# A minibinder against bacterial PyrR

The binder covers a surface of the bacterial bifunctional protein PyrR made of several loops, the edges of nearby helices and a patch of strands. Arginines and acidic residues are plentiful here, with tyrosines, threonines and aliphatic side chains among them. The starting design has 73 residues and four helices.

Target sequence: MSKIIADSKKISDEITALADKIIADCPDVSNLILIGIQRRGAQISQRILNVINKKYNVNVPLGILDITFYRDDLSMVSEQPVIHNTDIPFNLDEKYVVLVDDVIYTGRTIRSALDALVDFGRPSVVKLLALVDRGMRELPIQPDYAGWTIPTTYEDKISVKVEELDGKDLVEMISRGEEL

Starting binder: GERELTKEELRRYPIDLEEFYGADVVDIAEELPKEGGFKTKSDMKAIFEALNENRPDTEEEKRKVLEELAKKR

Here is the predicted structure of the unmutated complex.
Amino acid sequence: MSKIIADSKKISDEITALADKIIADCPDVSNLILIGIQRRGAQISQRILNVINKKYNVNVPLGILDITFYRDDLSMVSEQPVIHNTDIPFNLDEKYVVLVDDVIYTGRTIRSALDALVDFGRPSVVKLLALVDRGMRELPIQPDYAGWTIPTTYEDKISVKVEELDGKDLVEMISRGEEL
Amino acid sequence: GERELTKEELRRYPIDLEEFYGADVVDIAEELPKEGGFKTKSDMKAIFEALNENRPDTEEEKRKVLEELAKKR
Repeated sequence: MSKIIADSKKISDEITALADKIIADCPDVSNLILIGIQRRGAQISQRILNVINKKYNVNVPLGILDITFYRDDLSMVSEQPVIHNTDIPFNLDEKYVVLVDDVIYTGRTIRSALDALVDFGRPSVVKLLALVDRGMRELPIQPDYAGWTIPTTYEDKISVKVEELDGKDLVEMISRGEEL
Repeated sequence: GERELTKEELRRYPIDLEEFYGADVVDIAEELPKEGGFKTKSDMKAIFEALNENRPDTEEEKRKVLEELAKKR
């Protein structure tokens, strides 16, 4: 069973609302930086950035963070592959950073992103934006901004599609677990 | 030989696949040609390693990666 949460129009409206919230909260926009987490967080962050820069007539920098998978409990080798497609060509010292992801779930992707950011400087603030908060956290990590907050179970999945990668804009919840 | 994971142990991997690689990867992994296809801890690590190495973007690319992995196993 699937349920459409948002079509292209709703996604566009929500991105505008999130951009406005970031600007309303940020004390000094000259220190604002957005960093998108690959994959779809990168595309969402670019859209938010475009709204911010155009609507507020500013030039906020954008970085792209590409996180290598890491799990402590998988007995994977302690050396995780580092993906070198990260594009953060500026220092984060004393910056107001908004980290952007498509879906927050267990929080483990965000923990990895925070670990990776340490290598680029010491921001004064790191805020978290997720287009969808699906709950089911395993870590004490919460977004400062969420587009949709949707309670889910382990039998549910959240799918976010963006035109840039998937050929369409869509947020949907897919429910499974029809059992005997 | 390496023991097969229990049903409880196998529940973790769909959660992690979705967390790091997306909902479509979970669906594709469930469609793989071998029944139960991936049964051991080493099998699960191979899925994550293939996805991490190849970094597929689209559902079609993800499918190619996982289908090629299944052929080798």

Every structure and every shift in binding described here comes from computation, and none from measurement. Each round applies its changes to the incumbent, the best design so far. Changes are always in the binder, and target residues are marked as such.

## Helix 1 and the target's loops

Round 1 combines R12E, F20L, K41S and E59T, and what they produce is much weaker predicted binding. In the incumbent, R12 forms a salt bridge with target E138, F20 rests on target F69, R108 and T109, and K41 lies against target L74, while E59 hardly engages. The variant has no reliable pose, so I can only suspect the reversed charge facing target E138 or the smaller side chain at 20.

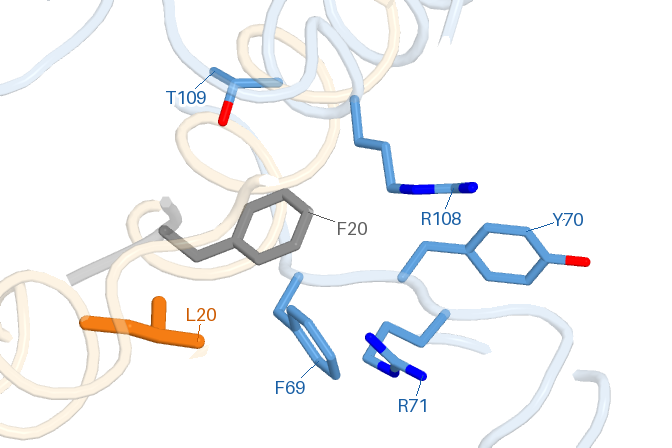
F20L near target F69, R108 and T109, with the variant laid onto the earlier pose; the old side chain is gray, the new one orange and the target blue. Dashes in these pictures mark polar contacts in a single prediction; the description keeps to bonds found in a majority of the models.

Round 2 brings Y21F and F48K, and predicted affinity sinks below the incumbent's. Position 21 goes from grazing target F69 to resting on target T68. In helix 3, F48 has no steady partner, whereas the lysine sits close to target R71, and that repulsion may be the cost.

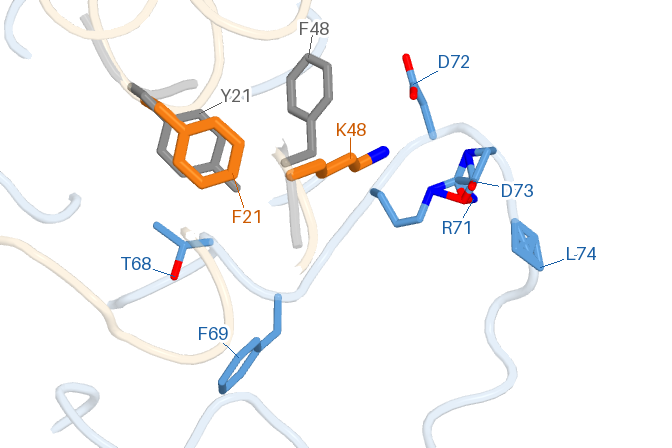
F48K and Y21F near target T68, F69 and R71.

In round 3, the computed effect of E8K, E19D, Y21F and F48M is negative. E19 hydrogen bonds to both the side chains and the backbone of target T106 and T109. The shorter aspartate keeps the side-chain bonds but loses those to the target backbone, a plausible penalty. F21 settles on target F69, M48 only brushes that loop, and position 8 stays out of contact.

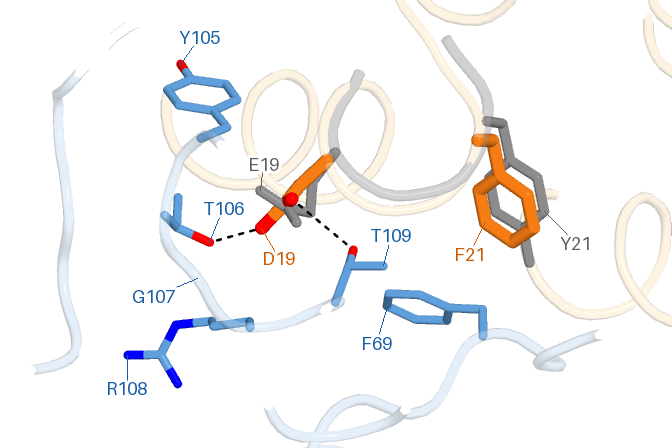
E19D and Y21F near target F69, T106 and T109.

Round 4's variant, with E19L and D27L, is predicted to lose a great deal of affinity. Leucine can reproduce neither E19's side-chain hydrogen bonds nor the salt bridge from D27, in helix 2, to target K157. No dependable pose emerges to separate the two losses.

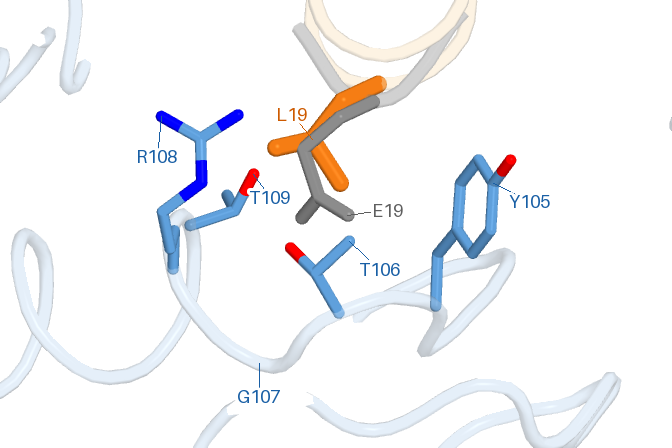
E19L beside target Y105 through T109.

## Helix 2 and the strand face

For round 5, my guess from the modelling is that R12M and V26A weaken binding. Methionine cannot keep R12's salt bridge to target E138, and alanine offers less surface than V26 lays against target K157. Either could matter, but the variant's placement is too uncertain to tell.

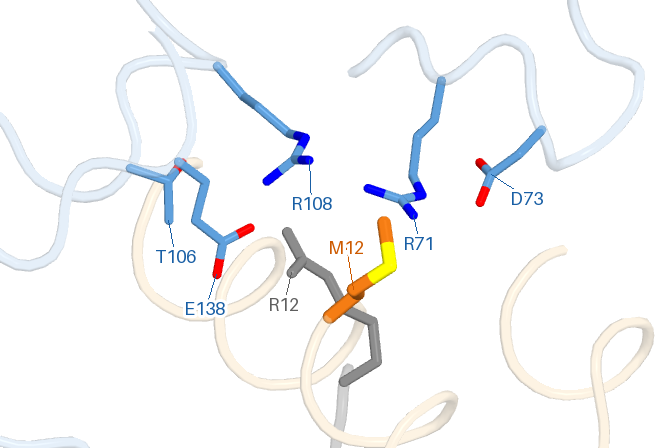
R12M near target R108 and E138.

If you make V26Y and F48Q, as in round 6, predicted binding goes down sharply. A tyrosine may be too bulky where valine meets target K157, while F48 has no steady contact to lose. Without a trustworthy pose, that remains an inference.

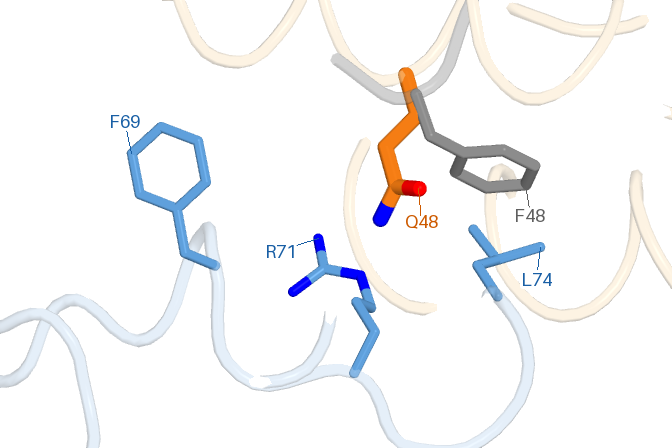
F48Q near target F69, R71 and L74.

What P14L and D27L produce in round 7 is tighter predicted binding, and both are carried forward. L27 trades the salt bridge for packing on target K157, I174 and R176; the long carbon stems of lysine and arginine make reasonable partners for a leucine. L14 reaches target L180, where proline made no steady contact, and binder E18 picks up a salt bridge to target K157. The credit cannot be divided, but E19L now looks the likelier culprit in round 4.

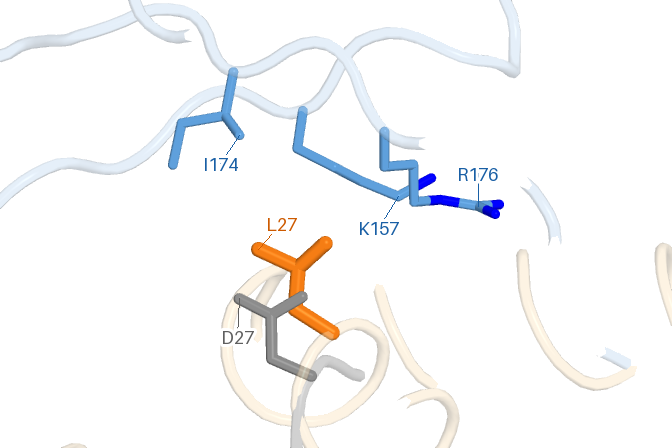
D27L beside target K157, I174 and R176.

## Helix 3 and the edges of the site

With K45L and F48Q in round 8, predicted affinity rises above the incumbent's, and this variant takes over. By now both K45 and F48 lean on target L74. L45 only skims it, but Q48 hydrogen bonds to target D73 and lies against target S75, so a neutral amide seems to suit this polar loop. The pose shifts: binder F20 leaves target F69 and gains target D73, and binder Y21 hydrogen bonds to target R71. That F48Q fits here casts more suspicion on V26Y in round 6.

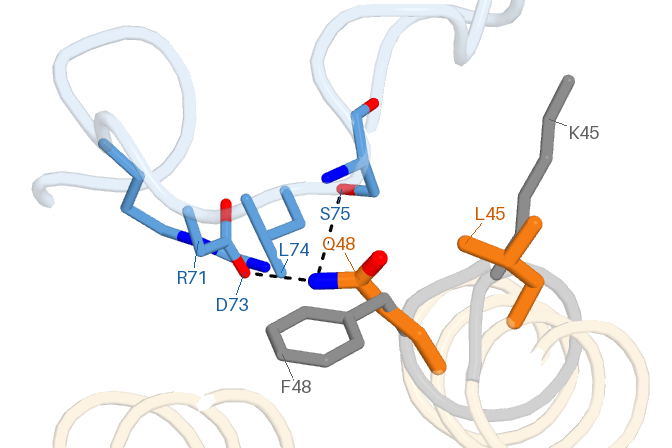
F48Q and K45L near target D73, L74 and S75.

The modelled effect of L14Y, F20V, A23L and E49K in round 9 is strongly negative. F20 spans target I67, R71, D73 and R108, whereas valine reaches only target F69. L23 adds target S159 to its contact with target K157, and positions 14 and 49 lose their faint contacts. The binder moves and E19 loses a hydrogen bond to target T109, perhaps because the ring that helped seat helix 1 is gone.

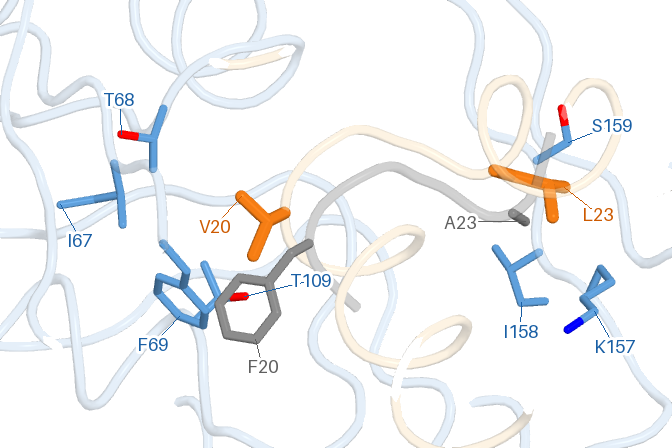
F20V and A23L near target I67, F69, K157 and S159.

The round 10 variant, carrying R12F, E30D, R55F and E59V, loses much of its computed affinity. Salt bridges go at every changed position: R12 to target E138, E30 to target R176, R55 to target D66 and E59 to target K161. In the shifted pose, F55 rests on target H84, F12 grazes target L74, and D30 and V59 find no steady partner. The combined loss may matter more than any single one.

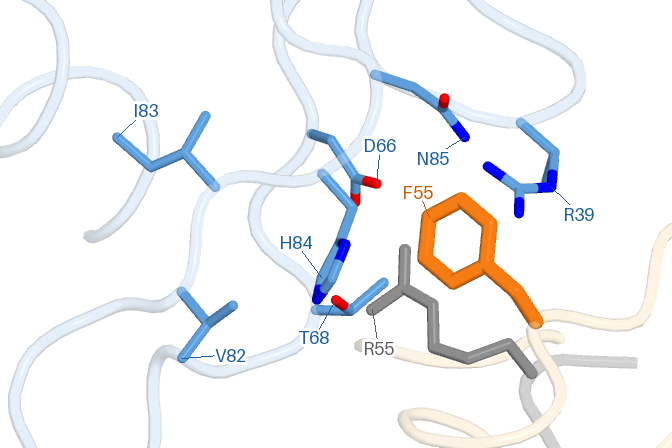
R55F near target R39, D66 and H84.

In round 11, I expect L27D and R55T to weaken binding greatly. The aspartate pairs with target R176 but gives up the leucine's packing. In the binder's loop, T55 loses the arginine's links to target D66 and T68, instead touching target H84 and bonding to target R39 through its backbone. The pose shifts, and the result fits round 7 in favoring leucine at 27, though neither round isolates it.

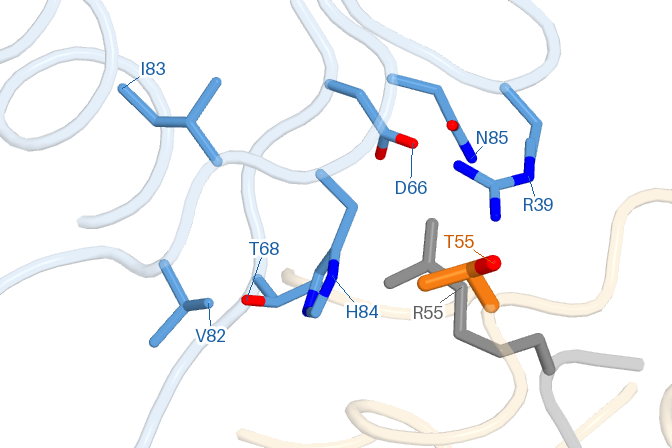
R55T near target R39, D66, T68 and H84.

Make L27F and E59D, as round 12 does, and modelled binding drops steeply. F27 still meets target K157 and I174 but loses target R176, while D59 retains the salt bridge to target K161. These local differences hardly explain so large a fall. The binder does shift, taking F20 and Y21 off their contacts with target R71, possibly because the ring at 27 fits less well.

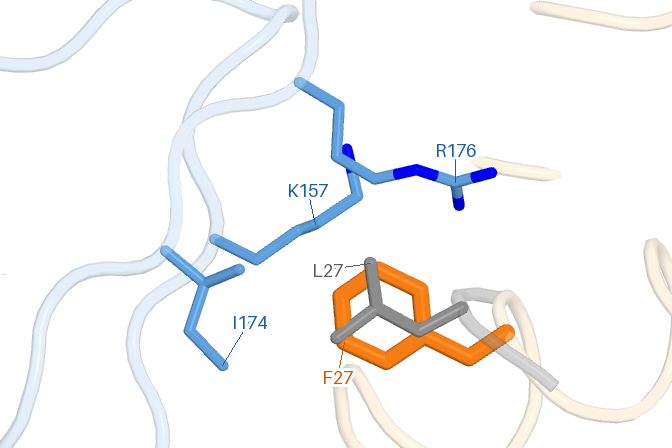
L27F beside target K157, I174 and R176.

## Along helix 1 and its flanks

Round 13 makes R11I and Y21K, which produce far weaker predicted binding. R11 lies on target Y154, and Y21 both packs against and hydrogen bonds to target R71. A lysine at 21 would put positive charge beside that arginine, although the model offers no credible pose to check this against.

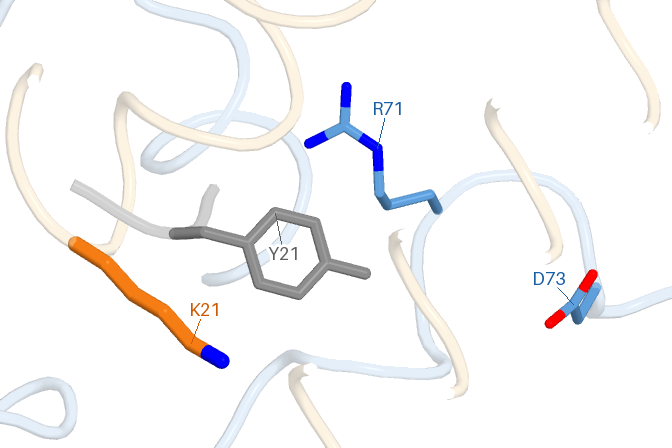
Y21K near target R71 and D73.

With R11F, I15T, E18Y and F20W in round 14, computed affinity falls far below the incumbent's. F11 keeps target Y154, but T15 loses it and holds only target Y105. Y18 replaces salt bridges to target R134 and K157 with packing and hydrogen bonds. W20 lies across target I67, T68, F69, T109 and S112 in a shifted pose that costs binder E19 some packing and Y21 its bond to target R71. The larger rings find contacts, but perhaps by displacing the helix.

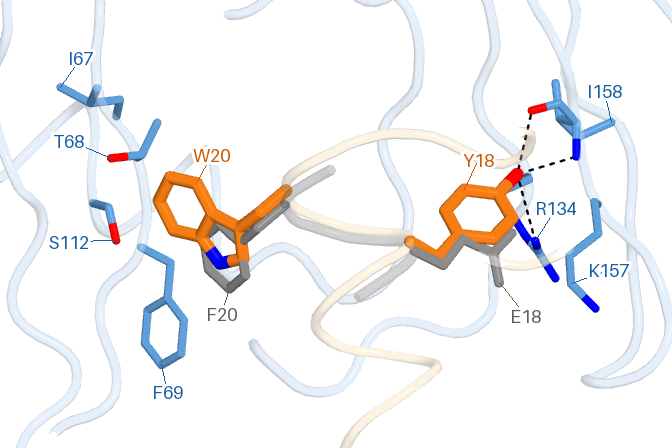
F20W and E18Y near target I67, F69, R134 and K157.

In round 15, the predicted effect of E19L and F20T is heavily negative. L19 still packs around target T106 and R108, but the hydrogen bonds to the target's threonines vanish. T20 scarcely reaches target F69, leaving behind the surface that the phenylalanine covers, and the pose moves. Packing alone appears a poor substitute for the glutamate.

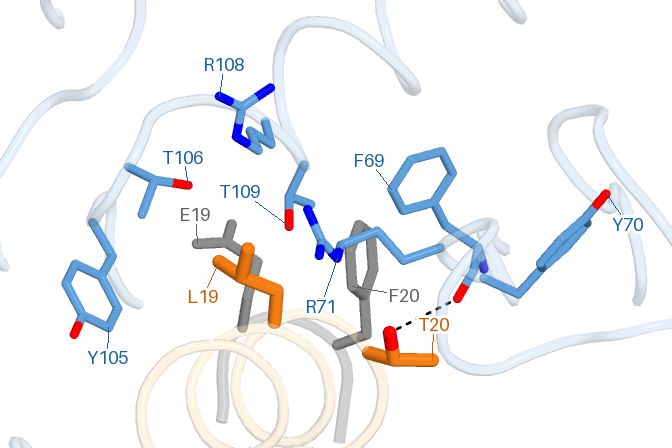
E19L and F20T near target F69, T106, R108 and T109.

Round 16's variant, with I15E, E19R, L27F and Q48R, is expected to lose affinity badly. It puts a charge where I15 sits between target Y105 and Y154, reverses the charge at 19, enlarges L27 and replaces the amide bonded to target D73. No reliable pose results, so the blame cannot be assigned.

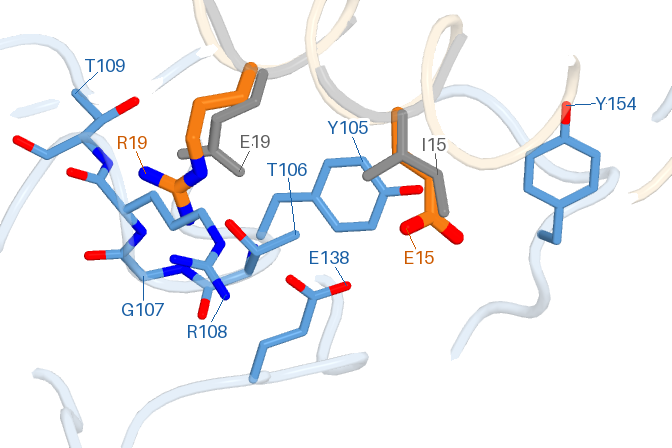
E19R and I15E near target Y105, T106, T109 and Y154, with the variant laid onto the earlier pose.

For round 17, my reading of the prediction is that Y13D and E19R weaken binding severely. Y13 rests on target L74, a poor partner for aspartate. Arginine at 19 would offer hydrogen-bond donors to a loop that appears to want an acceptor, with target R108 close by. Again the placement is uncertain, so this is chemical reasoning only.

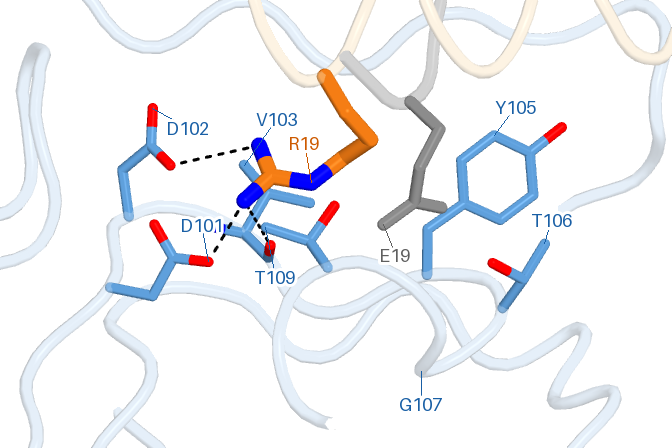
E19R near target Y105, T106, G107 and T109.

If you make E8K, E18Q, P33V and R55E, as in round 18, predicted binding goes up, and all four are kept. Q18 gives up its salt bridges but still packs on target Y105 and K157 and hydrogen bonds to target R134. V33 reaches target L180, unlike the proline, and position 8 remains out of contact. E55 loses the arginine's links and only grazes the target, but it no longer sets a positive charge beside target R39. That relief or the new packing may explain the gain; evidently R55 itself is dispensable.

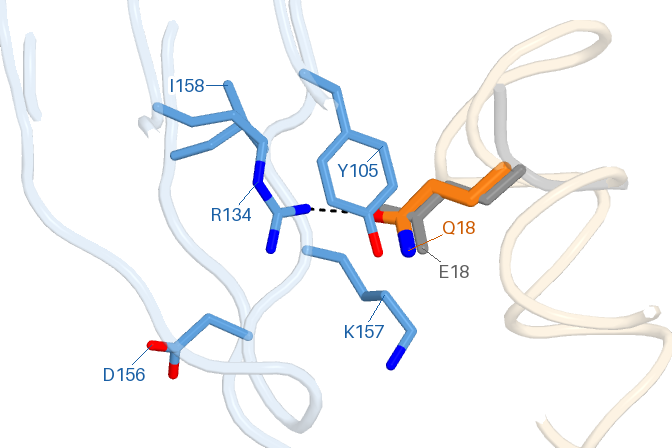
E18Q beside target Y105, R134 and K157.

## What the target wants

The round 18 design is the best overall, with a confidently modelled interface and far better predicted binding than the start. It carries E8K, P14L, E18Q, D27L, P33V, K45L, F48Q and R55E.

Final binder: GERELTKKELRRYLIDLQEFYGADVVLIAEELVKEGGFKTKSDMLAIQEALNENEPDTEEEKRKVLEELAKKR

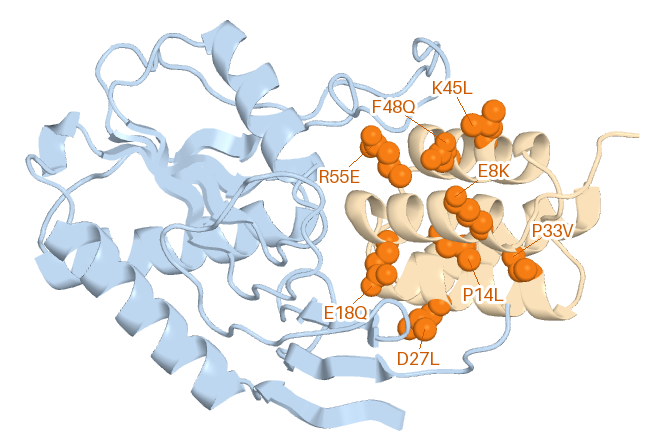
The final complex, with the target pale blue, the binder pale orange and side chains that differ from the start as orange spheres.

Changes always come in groups, so each preference is an inference. The predictions favor a glutamate at binder position 19, long enough to hydrogen bond with the backbone and side chains of target T106 and T109; every variant with aspartate, leucine or arginine there fares worse. They favor phenylalanine at 20, against target I67, R71 and R108, over smaller residues or tryptophan. Around this pair, they favor tyrosine at 21 for target R71, isoleucine at 15 for target Y105 and Y154, and arginine at 12 for target E138.

On the strand face, they favor moderate nonpolar side chains: valine at 26, leucine at 27 against target K157, I174 and R176, and valine at 33 by target L180. Glutamine serves at 18, facing target R134, and at 48, facing target D73. The things to avoid, by the same predictions, are new positive charges beside target R71, aromatic bulk at 26 or 27, and stripping many salt bridges at once without gaining packing in return.